The starting design was a 126-residue nanobody (VHH) against a DUF2789 domain-containing protein from Pseudomonadota. Every structure and binding outcome here was computed, and none was measured.

Target sequence: MNTTQPHFAALFAQLGLPDDDQSIAEFLHKHRSMAQDMRLAEAPYWSASQAAFLREALSQDAEWALVVDQLSKALEAPEASRP

Starting nanobody: EVQLVESGGGLVQPGGSLRLSCAASGFTFFFYYMYWVRQAPGKGLEWVATINALGLSTYYVDSVKGRFTISRDNAKKSLYLQMNSLRAEDTAVYYCARPKSPLSPSFYFSGDFYYRGQGTLVTVSS

Predicted structure:
């Protein structure tokens, strides 16, 4: 099935990013090579407000924490190693 | 308890301006899309404007584009609607609204799943 993770679209929209399937896939592709030892919210491509949202989500909100963790996992995985 | 309290409504002449405010409490305001919706006498709810959590994306119904501006101040847990060039058709009770879930679909307002305040009346009359 060729659909976006349903909660990634919600997260990207809240961060003010393009949230269609292709845009999300391009984001994941563009940033997937970021160091595995970097916390998601510390990545250099977030604005200060985006980073603050991600930090607060991980500390305060179980619903957003799950989605943010899934984004971290998607960005840590080498693209070619996912069967 | 989720609470949304609108204020700033009143009587204004056509062409005038008003600024509506909404004070939010009882939830993490920073995580949610927020909406302004309105209900004209004898009509159903009409979506007016949407703003994303970070205040970076705004959306408007066509009839208010260029005249109304939605904004938010996350530190003050407040939502605003600046209304300029008001017309008689803008007469309505205006509500600030929050979706039931922070994971609700994107910018589109769904009237079935939201919290709202008691509203503030805007009357545009010459």
């Amino acid at each position: 099935m060729n659909t976006t993770q349903p909660h990634f679209a919600a997260l990207f929209a809240q961060l003010g990013l393009p949230d269609d399937d292709q845009s999300i896939a391009e984001f994941l592709h563009k940033h997937r090579s970021m160091a595995q030892d970097m916390r998601l919210a510390e990545a250099p491509y977030w604005s200060a407000s985006q980073a603050a949202f991600l930090r607060e989500a991980l500390s305060q909100d179980a619903e957003w924490a799950l989605v943010v963790d899934q984004l971290s996992k998607a960005l840590e995985a080498p693209e070619a190693s996912r069967p | 308890e989720v609470q949304l309290v609108e204020s700033g409504g009143g009587l204004v002449q056509p062409g005038g301006s008003l600024r509506l405010s909404c004070a939010a409490s009882g939830f993490t305001f920073f995580f949610y899309y927020m909406y302004w919706v309105r209900q004209a006498p004898g009509k159903g709810l009409e979506w007016v404007a949407t703003i994303n959590a970070l205040g970076l994306s705004t959306y408007y119904v066509d009839s208010v584009k260029g005249r109304f501006t939605i904004s938010r101040d996350n530190a003050k847990k407040s939502l605003y609607l600046q209304m300029n060039s008001l017309r008689a058709e803008d007469t309505a009770v205006y509500y600030c609204a929050r979706p039931k879930s922070p994971l609700s679909p994107s910018f589109y307002f769904s009237g079935d799943f939201y919290y709202r305040g008691q509203g503030t009346l805007v009357t545009v009359s010459s």

Numbering runs sequentially along each chain, without an antibody scheme. The nanobody sat on a mostly helical surface. In CDR1, Phe30 lay against target Ala52, Phe53 and Glu56, and Tyr33 against target Ala13 and Gln14. Binder Phe31 covered target Phe53, Glu56, Ala57, Asp61 and Trp64, with a backbone hydrogen bond to Gln14.

In CDR2, Asn52 and Ala53 made hydrogen bonds around target Gln14, Leu54 reached from there to target Phe53, and Leu56 met target Gly16. In CDR3, Pro102 and Leu103 rested on target Glu63 and Trp64.

## Variant 1: S57T

The S57T variant was predicted to bind about as well as the starting design, which remained the incumbent, or best design so far. Serine and threonine both only grazed target Gly16, so the extra methyl group in CDR2 apparently had little to engage.

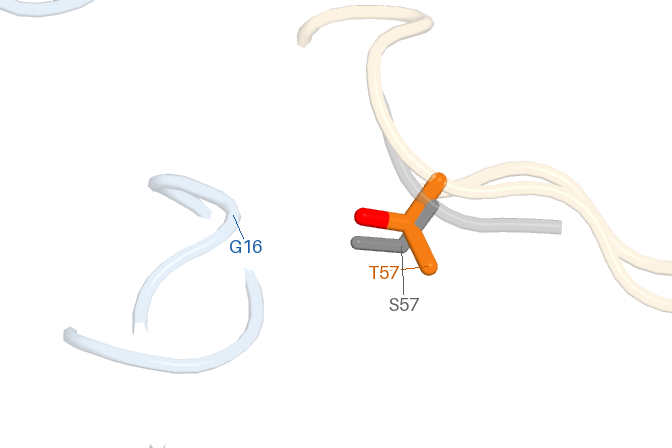
S57T near target Gly16, with the old side chain gray, the new one orange and target residues blue. The close-ups each come from a single predicted structure, whose polar contacts are dashed; some don't hold up in repeat predictions, and the text doesn't count them.

## Variant 2: F31K

Introduced into CDR1, F31K was a setback for predicted binding and was dropped. Phenylalanine had covered the target patch around Phe53, Ala57 and Trp64, while the lysine variant could not be placed reliably. Burying a charge there probably cost more than nearby target Glu56 and Asp61 could repay.

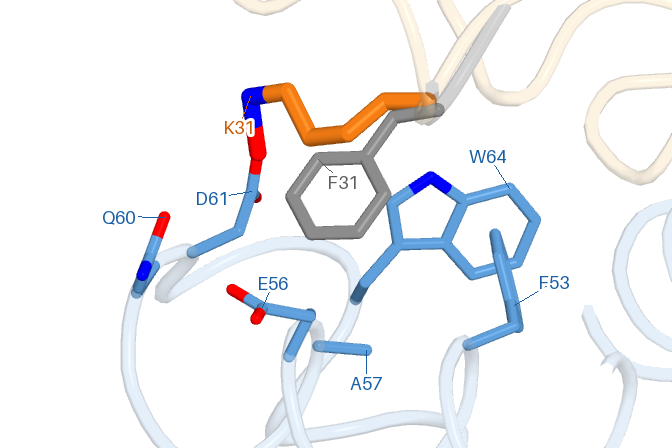
F31K with target Phe53, Glu56, Asp61 and Trp64.

## Variant 3: F31Y and L54F

With F31Y and L54F, computed affinity diminished, and neither was kept. Both original side chains had touched target Phe53, and no dependable binding geometry emerged after their enlargement. Crowding was plausible, but this pair could not show which mutation was responsible.

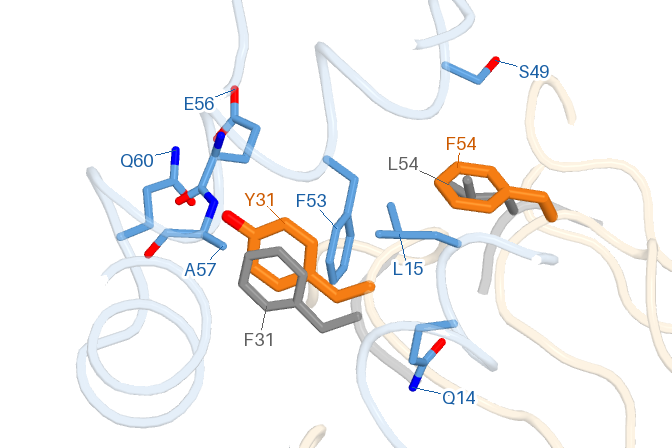
F31Y and L54F with target Gln14, Leu15, Phe53 and Glu56.

## Variant 4: N52A

The mutation N52A was made in CDR2. Modelled binding declined, so asparagine stayed. It had hydrogen-bonded to the backbone of target Ala13 and Gln14, which an alanine side chain cannot do. That loss may explain why the variant had no clear bound position.

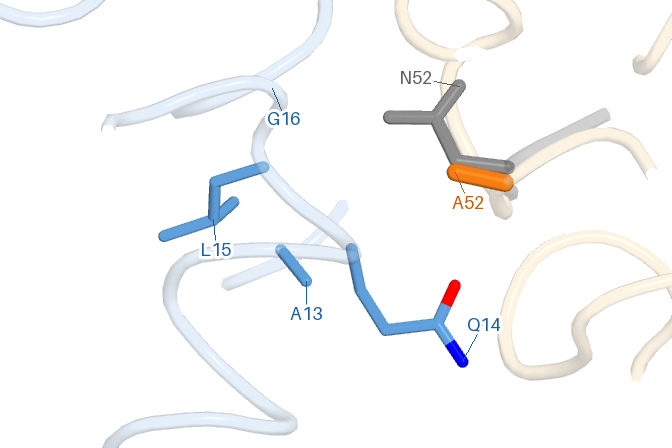
N52A beside target Ala13, Gln14, Leu15 and Gly16.

## Variant 5: Y33L and S57N

The variant carrying Y33L and S57N was expected to bind more avidly and became the incumbent. In CDR1, Leu33 kept tyrosine's contact with target Gln14 but gave up Ala13. In CDR2, Asn57 only brushed target Ala13 and Gly16.

Elsewhere, binder Pro105 and Phe107 gained contact with target Ala10 and Ala13, respectively. The backbone hydrogen bond of binder Phe31 switched from target Gln14 to Trp64, and binder Ala53 left target Phe53. The loops may have settled more favorably, though neither mutation could be credited alone.

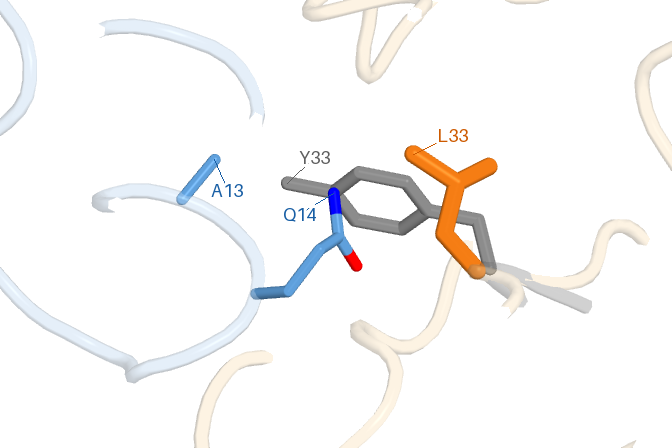
Y33L beside target Ala13 and Gln14.

## Variant 6: S101A and L103I

Introduced together into CDR3, S101A and L103I were a large setback for predicted binding and were discarded. In the incumbent, Ser101 had lightly touched target Glu63, while Leu103 lay against target His7, Glu63, Trp64 and Val67. No reliable complex resulted. Losing the hydroxyl or branching closer to the backbone could have disturbed the loop.

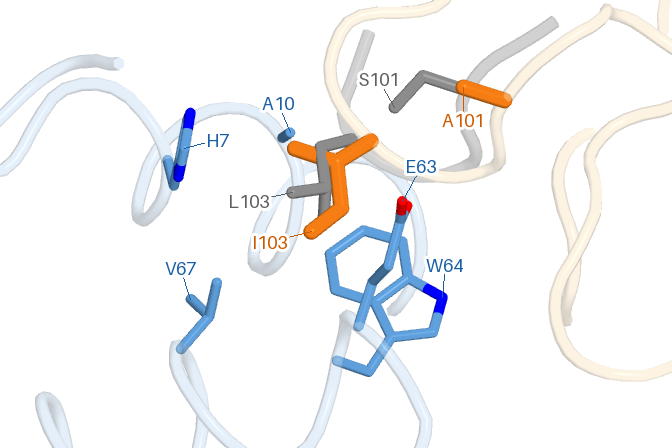
S101A and L103I with target His7, Glu63, Trp64 and Val67.

## Variant 7: L33A

With L33A, computed affinity was roughly retained, and the incumbent kept Leu33. Alanine only skimmed target Gln14, where leucine had packed, and binder Pro105 lost target Ala10. Neither contact therefore seemed essential.

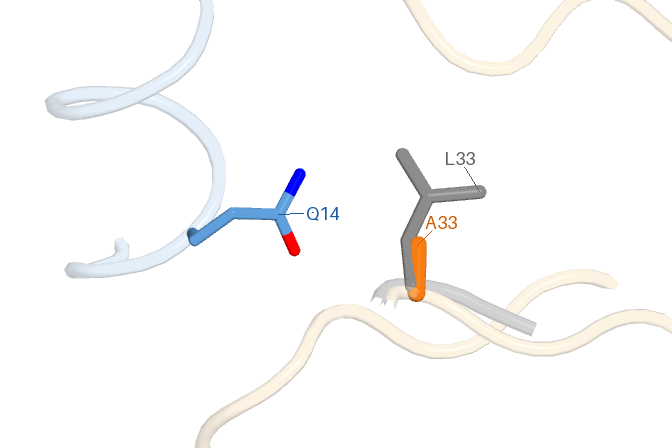
L33A beside target Gln14.

## Variant 8: N52E and S101N

The mutations N52E and S101N were made together. Modelled binding declined sharply, and both were dropped. Binder Asn52 had bonded to the backbone of target Ala13 and Gln14, whereas binder Ser101 hardly reached target Glu63. The new placement was uncertain. Glutamate lacks asparagine's hydrogen-bond donor, a plausible cause, though S101N could also have contributed.

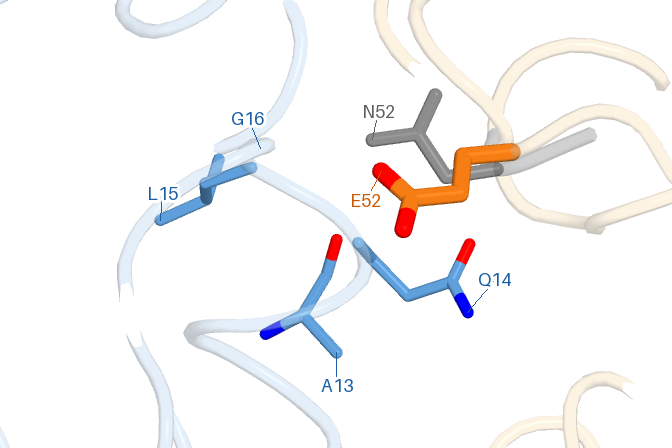
N52E beside target Ala13, Gln14, Leu15 and Gly16.

## Variant 9: F31Y

The F31Y variant was predicted to bind far less avidly than the incumbent and was set aside. Phenylalanine had contacted target Phe53, Glu56, Ala57, Gln60 and Trp64, but tyrosine yielded no trustworthy arrangement. Its hydroxyl was the only difference, suggesting that this patch tolerated extra length or polarity poorly, consistent with F31K.

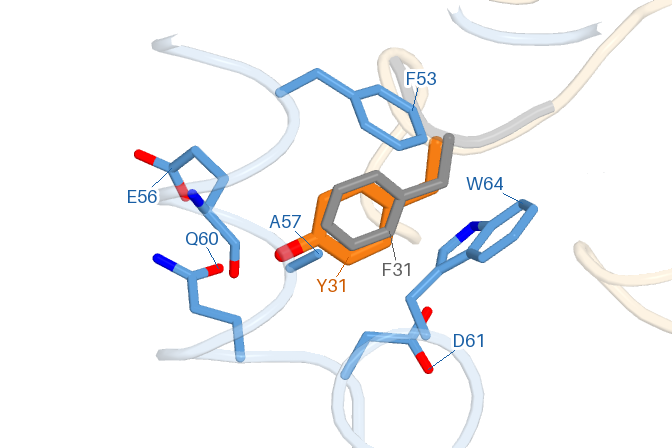
F31Y with target Phe53, Ala57, Gln60 and Trp64.

## Variant 10: L103E

Introduced into CDR3, L103E was a setback for predicted binding, so leucine stayed. Glutamate still touched target His7 and Trp64 but lost Glu63 and Val67. Repulsion from target Glu63 and reduced hydrophobic packing were both reasonable explanations.

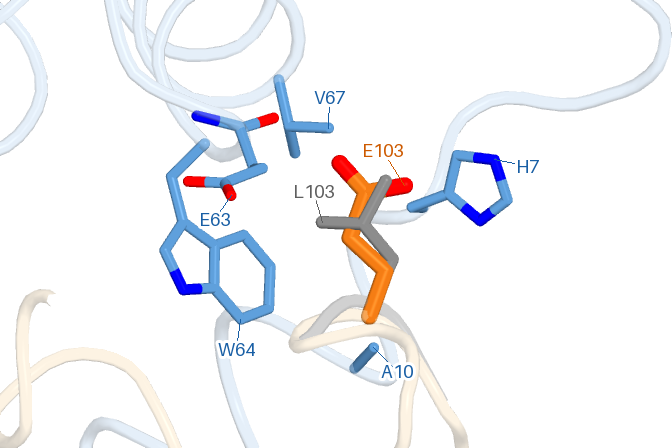
L103E with target His7, Glu63, Trp64 and Val67.

## Variant 11: A53I

With A53I, computed affinity was greatly diminished, and the incumbent stood. This CDR2 alanine had nestled against target Gln14 and made a backbone hydrogen bond to it. The isoleucine variant lacked a credible bound position, perhaps because its branched side chain prevented that close approach.

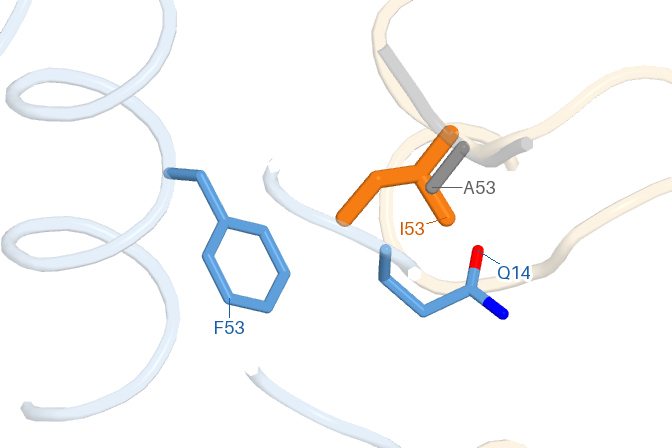
A53I with target Gln14 and Phe53.

## Variant 12: N52E and L54N

CDR2 received N52E and L54N. The result was a steep decline in modelled binding, and neither was carried forward. Binder Asn52 had bonded to the target backbone, and binder Leu54 had spanned target Gln14, Leu15, Ser49, Gln50 and Phe53. New contacts could not be assigned reliably. Losing the donor, the hydrophobic side chain or both may have unseated the loop.

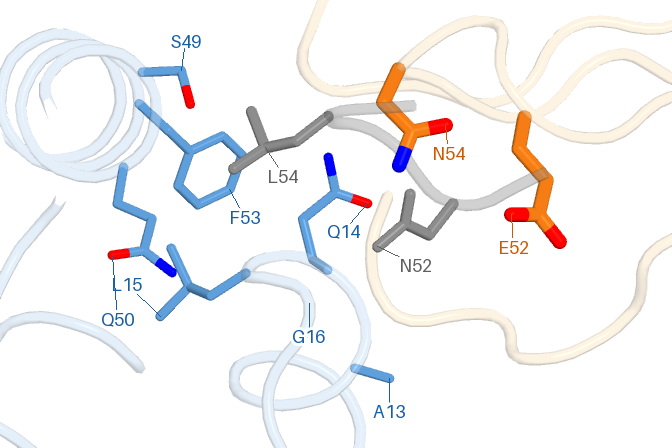
N52E and L54N with target Ala13, Gln14, Leu15 and Phe53.

## Variant 13: F31L

The F31L variant was expected to bind more avidly and became the incumbent, retaining Y33L and S57N. Leucine preserved contact with target Phe53, Glu56, Ala57 and Trp64, including the backbone hydrogen bond to Trp64, and exchanged Gln60 for Asp61. Binder Ala53 regained target Phe53, while binder Pro105 lost target Ala10. Set beside lysine and tyrosine, leucine suggested a preference for a compact, nonpolar side chain.

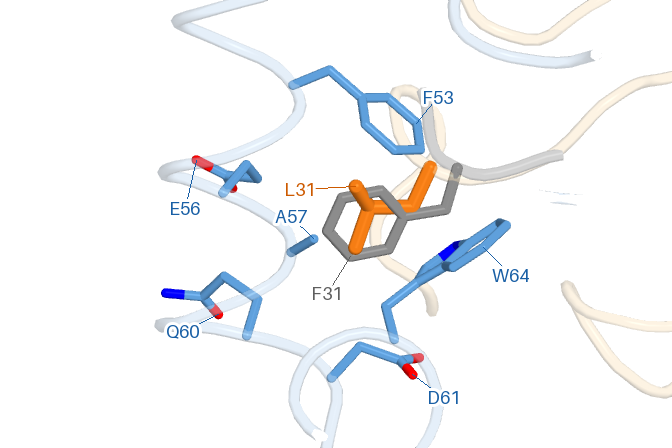
F31L with target Phe53, Ala57, Asp61 and Trp64.

## Variant 14: L103Y

Introduced into this incumbent, L103Y set predicted binding back and was not kept. Tyrosine held target Glu63 and Trp64 but lost His7 and Val67. Binder Leu31 lost its packing and hydrogen bond with target Trp64, and binder Ala53 its packing with target Gln14. The ring seemed to shift the interface, and gains such as a hydrogen bond from binder Thr28 to target Gln60 apparently did not compensate.

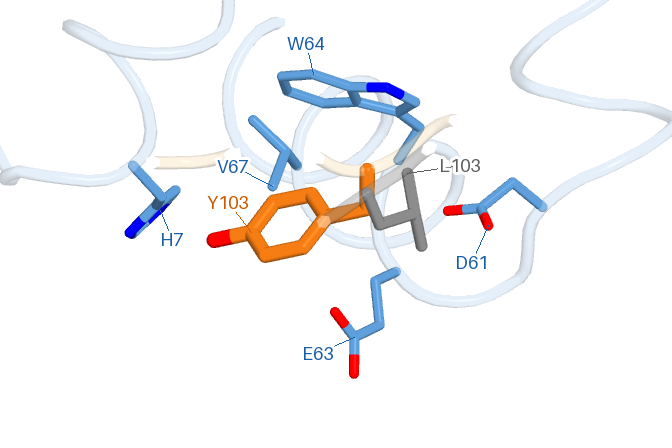
L103Y with target His7, Glu63, Trp64 and Val67, the old binder overlaid on the new pose.

## Variant 15: L54V

With L54V, computed affinity fell far below the incumbent's, so leucine stayed. Valine retained target Gln14, Leu15, Ser49 and Phe53 and added a backbone-to-backbone hydrogen bond with Gln14, but no longer reached Gln50. Shorter reach may have mattered, although the contacts did not explain so large a drop.

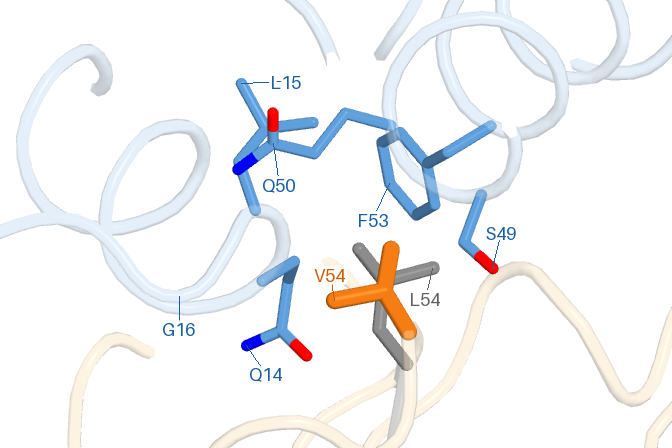
L54V with target Gln14, Leu15, Ser49, Gln50 and Phe53.

## Variant 16: L54T and L103I

The mutations L54T and L103I were made together. Modelled binding declined greatly, and the incumbent was unchanged. Binder Thr54 bonded to the backbone of target Gln14 and kept Ser49 and Phe53, but lost packing with Gln14, Leu15 and Gln50. Binder Ile103 kept target His7, Glu63 and Trp64 but lost Val67. L54V made position 54 a suspect, though L103I was never tested alone.

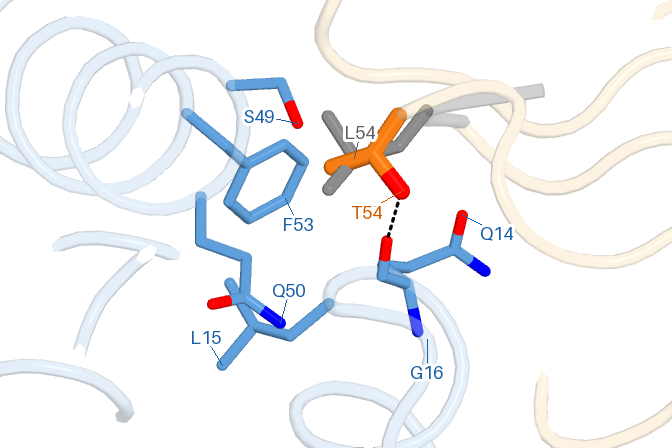
L54T with target Gln14, Leu15, Ser49, Gln50 and Phe53.

## Variant 17: P102H

The P102H variant was predicted to bind far more avidly and became the incumbent. Proline in CDR3 had simply rested on target Trp64. Histidine packed against target Asp61, Glu63 and Trp64, hydrogen-bonded to Asp61 and Trp64, and made a backbone hydrogen bond to Glu63. Unlike proline, it offers both a polar ring and a backbone NH. The new bonds probably outweighed the lost contact between binder Leu103 and target Trp64.

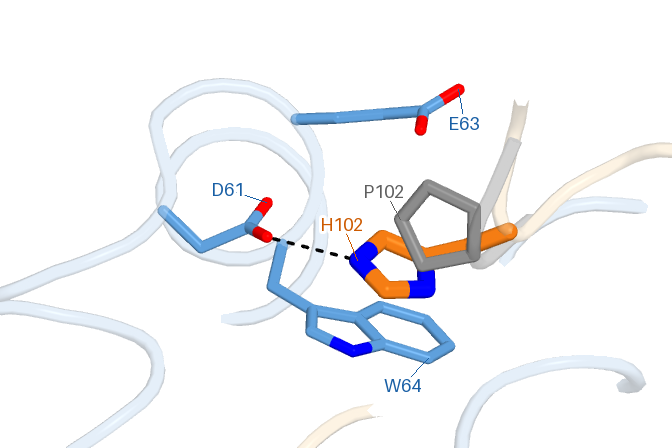
P102H with target Asp61, Glu63 and Trp64.

## The resulting design

The best design carried F31L, Y33L, S57N and P102H. Its modelled interface was well defined, and its predicted binding was far better than that of the start.

Final nanobody: EVQLVESGGGLVQPGGSLRLSCAASGFTFFLYLMYWVRQAPGKGLEWVATINALGLNTYYVDSVKGRFTISRDNAKKSLYLQMNSLRAEDTAVYYCARPKSHLSPSFYFSGDFYYRGQGTLVTVSS

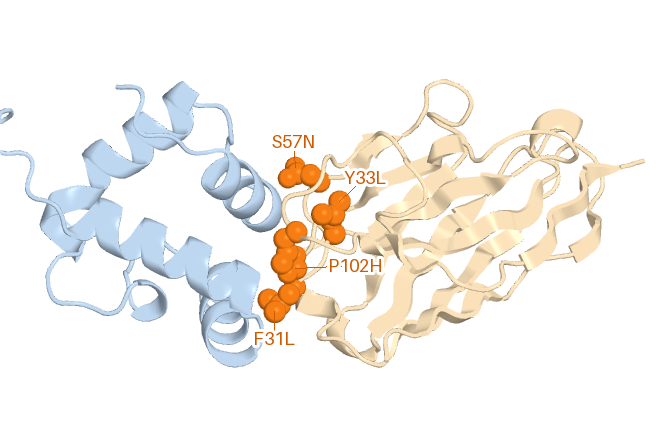
The whole final complex, with the target pale blue, the binder pale orange and side chains that differ from the start as orange spheres.

The predictions favored a binder that engaged this target with all three loops. In CDR1, position 31 did best with a compact hydrophobic side chain against target Phe53, Ala57 and Trp64, alongside the unvaried binder Phe30. In CDR2, they favored an amide at 52 for the target backbone around Ala13, a small residue at 53 beside target Gln14, and leucine at 54 to span target Leu15, Gln50 and Phe53. In CDR3, they favored histidine at 102 for hydrogen bonds with target Asp61, Glu63 and Trp64, and leucine at 103 against target His7 and Glu63. Binder positions 33 and 57 appeared more tolerant.

The predictions argued against lysine or tyrosine at binder position 31, losing the donor at 52, bulk at 53, a shorter branched side chain at 54, and glutamate or tyrosine at 103.